# Designing a nanobody against a Deinococcus PqqD family protein

The target is a PqqD family protein from Deinococcus: MNQKYEVNPDVLVTDLDDELALLDPHTSRMYTLNAVGRAIWQALRVGGKREDQLVQVVTQEFDVAASQAQADIRTLLGDLDREGLVRRV

The starting nanobody, numbered sequentially along its chain: QVQLVESGGGSVQAGGSLRLSCVASGDTSSIYAMGWFRQAPGKEREGVAALTTGSGNAYYADSVKGRFTVSLDNAKNTVYLQMNSLKPEDTALYYCAAKGSGLLVLLFDDSYDYWGQGTQVTVSA

Backbone model:
């Protein structure tokens, strides 16, 4: 899988301990990410990441099987891309 | 699968209080967030209040801030909406909703996966 994603730099972020609040200033929509989603977002902020790289981040930090992490990451990236919170690179 | 059952609705005079309850059953360990929505006759359904089940952070519509409080009792799998200083414009069918996984758009009904049947709140002038 060669597709990489990076965060949309326009998104405003507030760190709330094990939760992240995101605000899209163009739509005024507010979103939340739980601890796993927060870890994914923070990894994407460092630089563009492939899905398999994000699986590695999640399985190293959380007690979750790689197949479950991959399914959850795929769903989250689809949602984030649909909402314009990440960009394909 | 998650089932949500609301209760506590009723009729009250303006300035009064009501407490709504929503009991969750089924696979409740997968629930990331719970919230309350309302729909007045002829109006679109709108978000009222929500909380995340891990952190307990609560979020409110501007129209209810300072008057309504959402809370969670994890032992009973129950979310509450305490409604104080009620106004006639609070009259609506109130729904409980829950989010399993994925991205949550706060107070946006299309973001929520599970819904209760609703409980009626009527506030007399």
């Amino acid at each position: 899988m060669n597709q990489k994603y990076e965060v949309n730099p326009d998104v405003l972020v507030t760190d709330l301990d094990d939760e992240l609040a995101l605000l899209d200033p163009h739509t005024s929509r507010m979103y939340t990410l739980n601890a796993v989603g927060r870890a994914i977002w923070q990894a994407l902020r460092v630089g563009g990441k492939r899905e398999d790289q994000l699986v590695q981040v999640v399985t190293q930090e959380f007690d979750v099987a790689a197949s479950q992490a991959q399914a959850d990451i795929r769903t989250l990236l689809g949602d984030l891309d649909r909402e314009g919170l990440v960009r394909r690179v | 699968q998650v089932q949500l059952v609301e209760s506590g609705g009723g009729s009250v005079q303006a300035g009064g209080s009501l407490r709504l309850s929503c009991v969750a059953s089924g696979d409740t360990s997968s629930i990331y967030a719970m919230g309350w929505f309302r729909q007045a006759p002829g109006k679109e359904r709108e978000g009222v209040a929500a909380l995340t089940t891990g952190s307990g952070n609560a979020y409110y519509a501007d129209s209810v801030k300072g008057r309504f409080t959402v809370s969670l009792d994890n032992a009973k799998n129950t979310v509450y909406l305490q409604m104080n200083s009620l106004k006639p414009e609070d009259t609506a069918l109130y729904y409980c909703a829950a989010k399993g996984s994925g991205l949550l758009v706060l107070l946006f009904d299309d973001s929520y996966d599970y819904w209760g049947q609703g409980t009626q709140v009527t506030v007399s002038a």

All structures and binding effects here are computed, and would take experiments to confirm.

## CDR2 and the target's strands

Trial 1 makes the replacement Y59→K in the binder's CDR2, and it ranks worse than the starting design. The tyrosine hydrogen-bonds to target E19 and rests against T32. Lysine could in principle pair with the glutamate, but the variant cannot be placed reliably on the target.

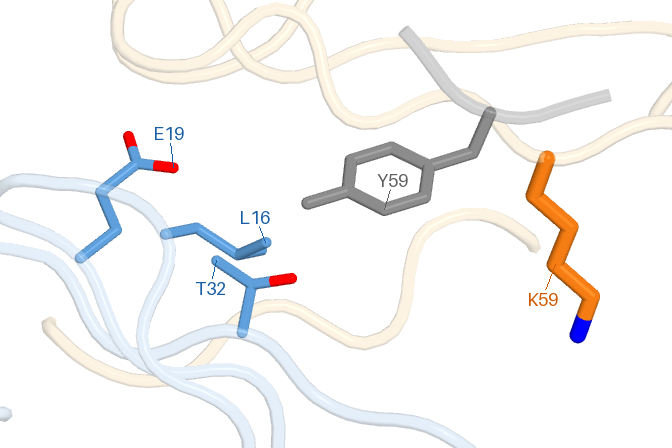
Y59→K near target L16, E19 and T32, with the old side chain gray, the new one orange and target residues blue. These views use one predicted model apiece and draw its polar contacts as dashes; the text counts only contacts that most of the models share.

In trial 2, Y59→A, predicted binding is weaker. Alanine has neither the ring nor the hydroxyl, and the complex is again uncertain. Both trials suggest that tyrosine's combination of flat surface and polar tip matters here.

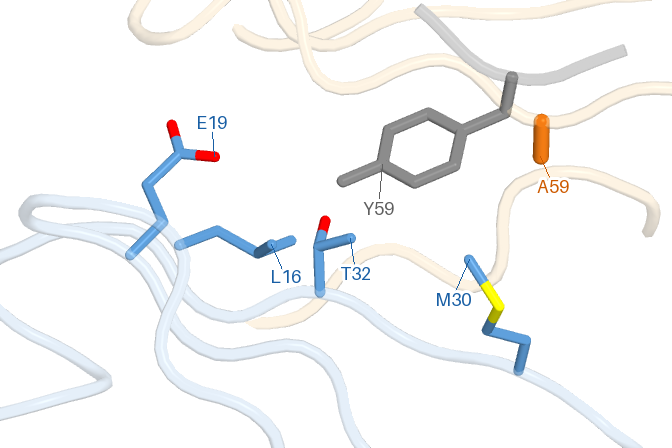
Y59→A beside target L16, E19, M30 and T32.

## CDR3 along the strand edge

Trial 3 pairs L103→I with L104→V in CDR3, and predicted affinity decreases. Binder L103 lies against target Y31, D79, L80 and E83, while L104 makes a backbone hydrogen bond with T32. Both new residues branch close to the backbone and may fit differently, though no dependable structure emerges to show it.

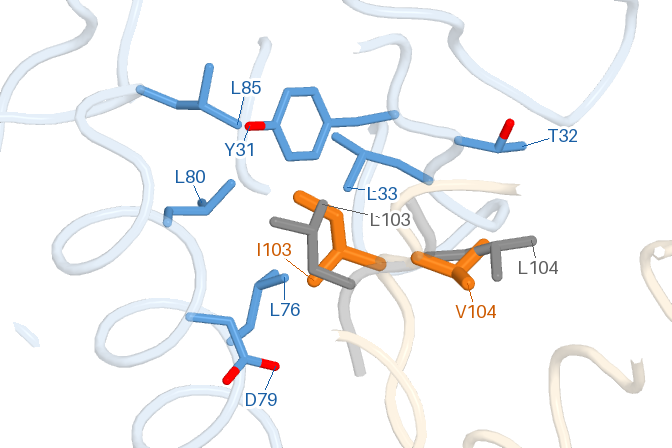
L103→I and L104→V among target Y31, T32, L33, L76, D79 and L80.

L104→D, in trial 4, also ranks worse. Aspartate can still offer the backbone bond to target T32, yet the binding mode becomes uncertain. A charge is probably costly so near the target's hydrophobic residues.

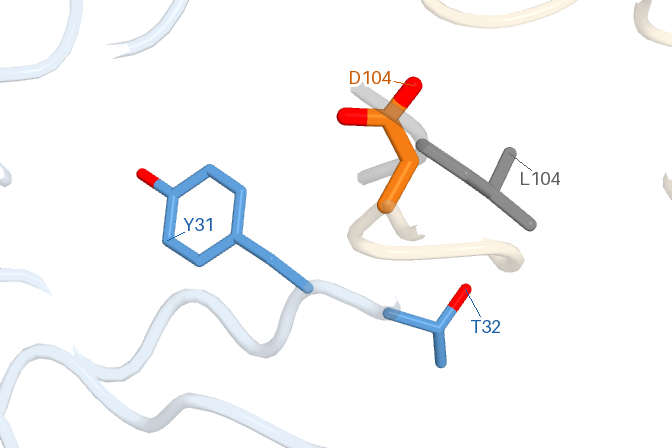
L104→D near target Y31 and T32, with the variant laid onto the earlier pose.

Trial 5 combines G102→A and F108→Y, with weaker predicted binding. In the starting CDR3, G102 only grazes target D79 and F108 leans on R29. The additions are just a methyl and a hydroxyl, and these contacts do not explain why the variant lacks a convincing placement.

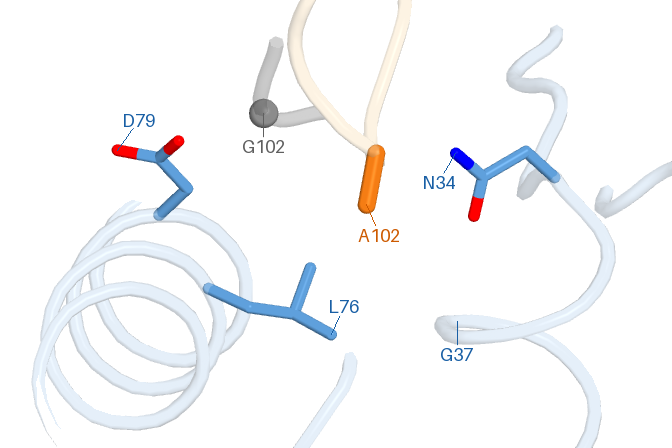
G102→A near target N34, G37, L76 and D79.

With Y59→A and L104→A together in trial 6, predicted affinity falls. The pair removes the ring beside target T32 and trims the leucine on the same strand, leaving the complex unresolved. Y59→A is already unfavorable alone, so this says little about L104→A.

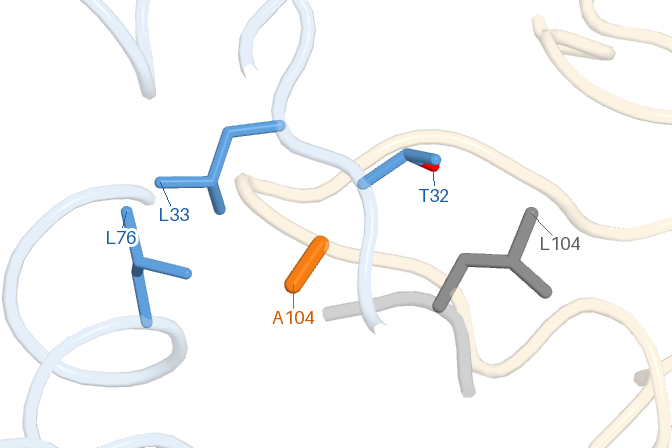
L104→A near target T32, L33 and L76, with the variant laid onto the earlier pose.

## Around target E19 and N34

Trial 7 introduces T52→V in CDR2, and the design ranks far better. Threonine both touches and hydrogen-bonds to target E19. Valine, similar in shape but without a hydroxyl, keeps only the touch.

The whole binder also shifts. Its Y59 gains contact with target A21, and the backbones of G102 and L103 form hydrogen bonds to target N34, while L103 leaves Y31 and D79. The benefit probably comes from this new seating, which losing the hydroxyl may permit. This design becomes the current lead.

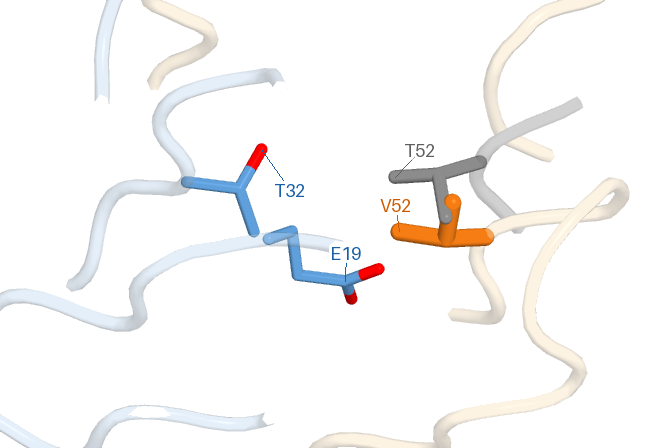
T52→V beside target E19 and T32.

Trial 8 adds S101→N in CDR3, and predicted binding is much weaker. Neither side chain holds a steady contact with the target, but the binder moves again. Its L103 returns to target Y31, N57 and Y59 lose L16, and Y59 also loses A21. The effect seems indirect, perhaps through the shape of the loop.

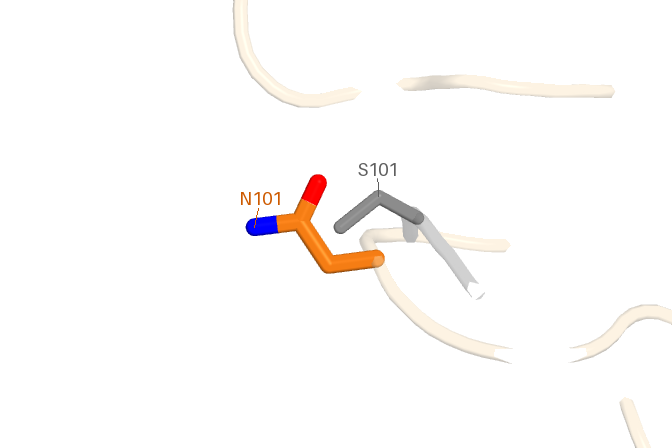
S101→N, with the old binder laid onto the new pose and no target residue close enough to draw.

## CDR3 between strand and helices

In trial 9, G102→S and L106→R arrive together, and predicted affinity increases. Serine keeps the glycine's backbone bond to target N34. Binder L106 lay against target R29 and Y31. Arginine retains Y31 and adds a salt bridge to E83, although it comes near the like charge of R29. That bridge is a plausible source of the gain, but neither replacement is tested alone.

Both join V52 in the current lead. Here binder V105 and L107 pair their backbones with target T32 and M30, roles that L104 and L106 held at the start.

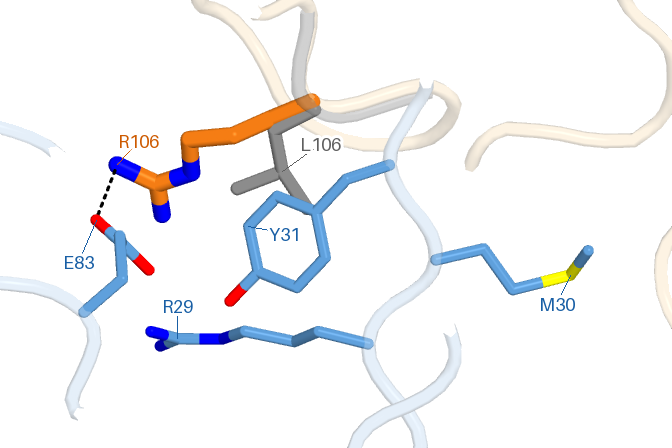
L106→R among target R29, M30, Y31 and E83.

Trial 10 tries L104→M with L107→W and ranks far worse. Binder L104 now nestles against target Y31, L33 and L80, and methionine extends this to L76 and D79. Tryptophan keeps L107's contacts with M30, Y31 and T32 and adds a hydrogen bond to T32. In CDR2, however, N57 loses its packing against target E19, and Y59 loses both L16 and its bond to E19. Extra local contacts may come at the expense of the neighboring loop.

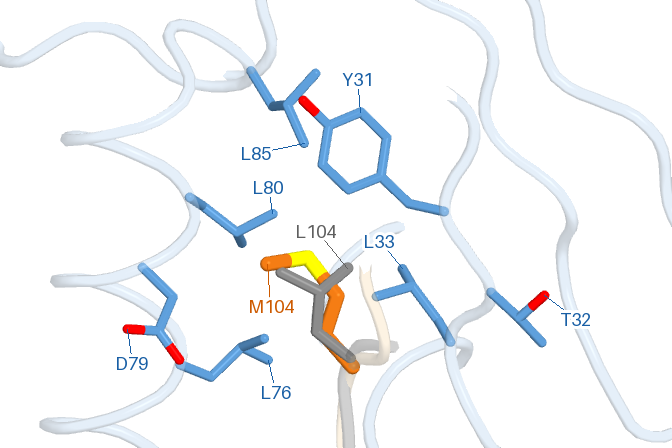
L104→M among target Y31, L33, L76, D79 and L80.

Predicted affinity drops sharply in trial 11, with V52→N and L107→K. The valine against target E19 becomes polar, and the leucine over M30, Y31 and T32 becomes charged. No trustworthy arrangement results, and either replacement could be responsible.

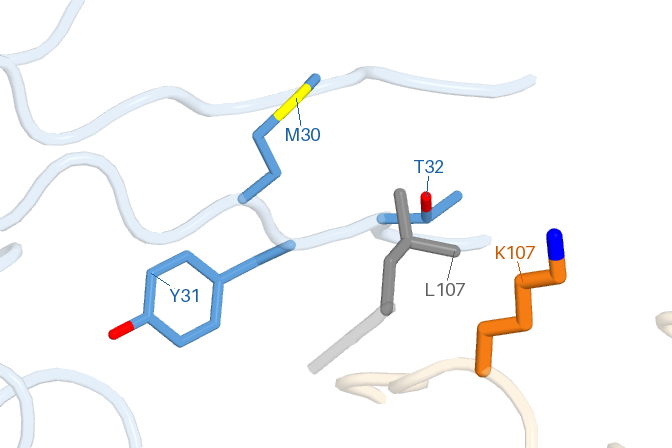
L107→K beside target M30, Y31 and T32.

Trial 12 brings Y32→D in the binder's CDR1 together with L107→G, and predicted binding is far weaker. The tyrosine rests on target N34, which aspartate hardly reaches. Glycine loses all of L107's steady contacts, including the backbone bond to M30. Binder V52 and N57 also trade target E19 for T32. Lost packing in two loops is a likely cause.

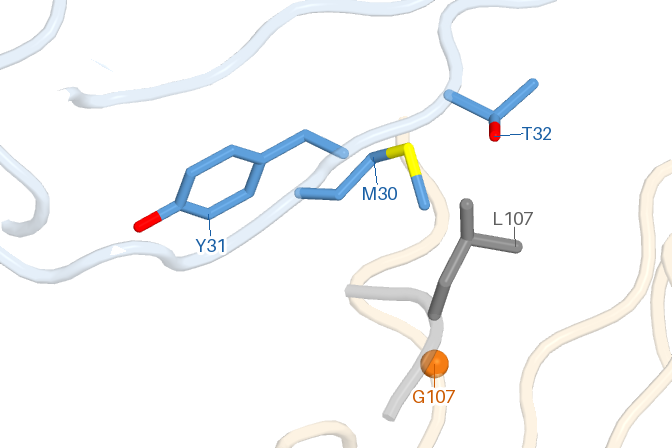
L107→G beside target M30, Y31 and T32.

## The strand face and the hydrophobic pocket

Y59→E, in trial 13, ranks far below the current lead. By now the binder's tyrosine covers target L16, A21, M30 and T32 and hydrogen-bonds to E19. Glutamate would put a charge on this largely nonpolar patch, next to another glutamate, which may explain why no clear binding mode is found.

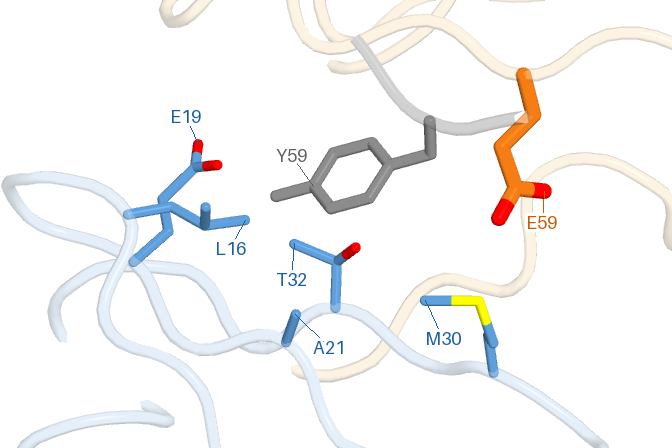
Y59→E among target L16, E19, A21, M30 and T32.

For trial 14, L104→Q and L107→Y, predicted affinity decreases greatly. Glutamine would bring an amide into the pocket of target Y31, L33 and L80, and tyrosine would add bulk over M30 and T32. The modelled complex is too uncertain to tell these effects apart.

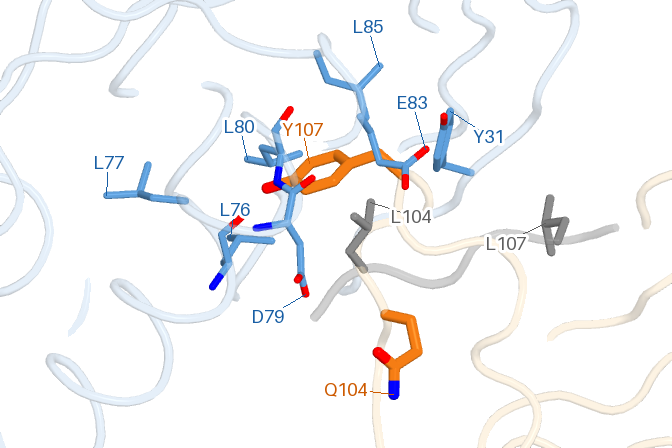
L107→Y and L104→Q, with the variant laid onto the earlier pose and target Y31, L76, D79, L80 and E83 drawn.

Trial 15 tests L104→V alone, and predicted binding is weaker. Valine keeps target Y31 and L33 but touches L76 in place of L80. Being hydrophobic is apparently not enough, and leucine's reach and shape seem to suit the pocket better.

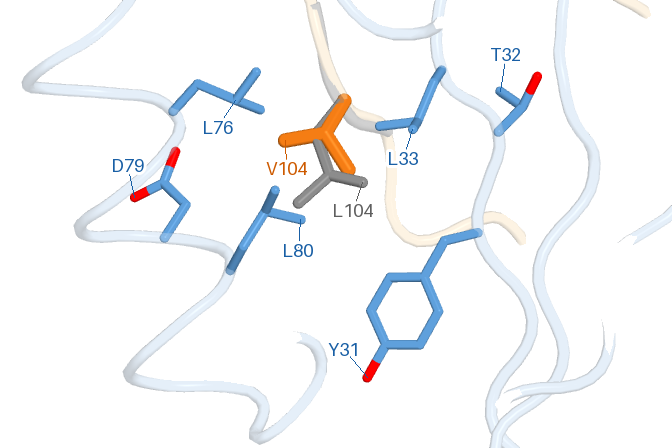
L104→V among target Y31, L33, L76 and L80.

With L103→Y in trial 16, the ranking is essentially unchanged. Tyrosine preserves the leucine's backbone bond to target N34 and its packing with N34, V36, D72 and L76. It gives up G37 and gains a hydrogen bond to D72, changes that may roughly cancel. The current lead keeps its leucine.

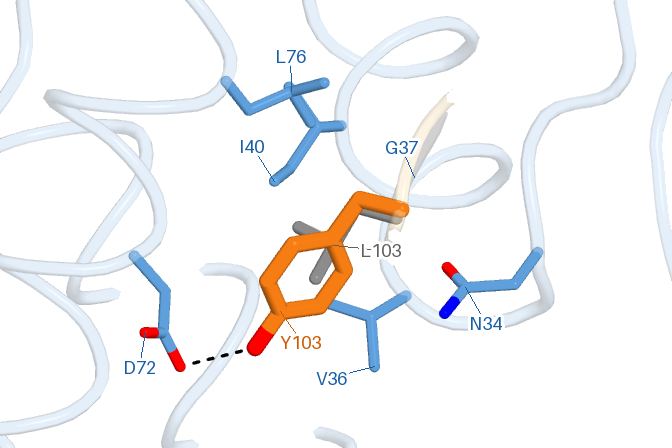
L103→Y among target N34, V36, G37, D72 and L76.

Trial 17 combines L104→F and F108→I, and ranks far worse. The first puts a larger, rigid ring into the Y31, L33 and L80 pocket, and the second removes the ring resting on target M30. Crowding or lost packing could each contribute, but there is no reliable structure to inspect.

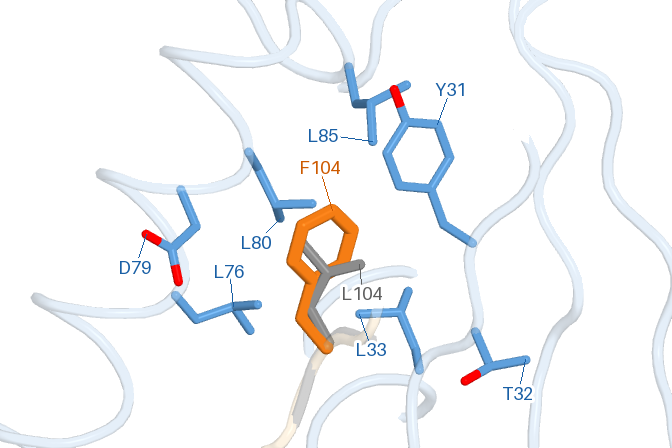
L104→F among target Y31, L33, L76, D79 and L80.

In trial 18, Y59→N makes predicted binding much weaker. Asparagine keeps only target M30, losing L16, A21, T32 and the bond to E19. Binder N57 picks up L16, while R106 packs less against E83. A small polar side chain seems unable to span the patch that tyrosine covers.

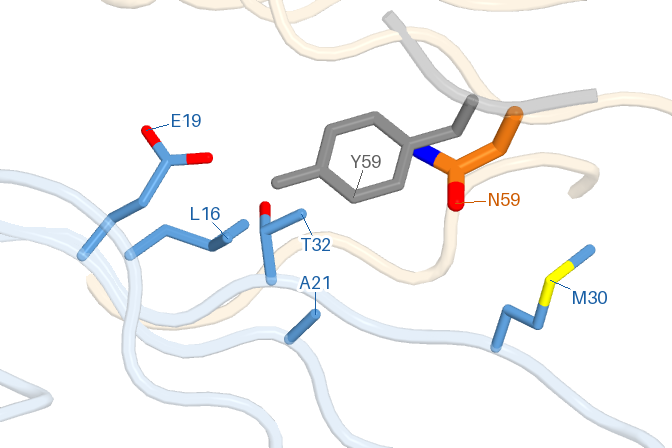
Y59→N among target L16, E19, A21, M30 and T32.

## What this target wants from a binder

The best design comes from trial 9 and carries T52→V, G102→S and L106→R. It ranks far better than the start, and its interface is predicted with confidence.

Its sequence: QVQLVESGGGSVQAGGSLRLSCVASGDTSSIYAMGWFRQAPGKEREGVAALVTGSGNAYYADSVKGRFTVSLDNAKNTVYLQMNSLKPEDTALYYCAAKGSSLLVRLFDDSYDYWGQGTQVTVSA

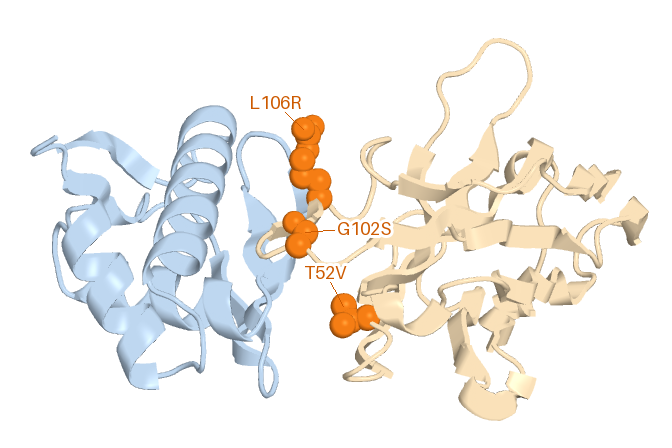
The final complex, with the target pale blue, the binder pale orange and the side chains that differ from the start as orange spheres.

The predictions favor a CDR3 that runs along the target's strand edge, with the backbones of binder residues 103, 105 and 107 bonded to target N34, T32 and M30. Leucine at 104 suits the pocket of Y31, L33 and L80, and every design that changes it ranks worse. Position 103 accepts leucine or tyrosine against the helices. Leucine at 107 and phenylalanine at 108 cover M30, though their alternatives are tested only in pairs. Arginine at 106, reaching E83, is favored together with serine at 102.

In CDR2, the predictions favor valine at 52 against target E19, with S55, N57 and Y59 supplying the hydrogen bonds to that glutamate. Tyrosine at 59 also covers the strand face and outranks every alternative tried.

The changes to avoid are small or charged residues at 59, a charge or a shorter side chain at 104, and asparagine at 101. Added contacts in CDR3 also deserve caution when they come with a loosened CDR2.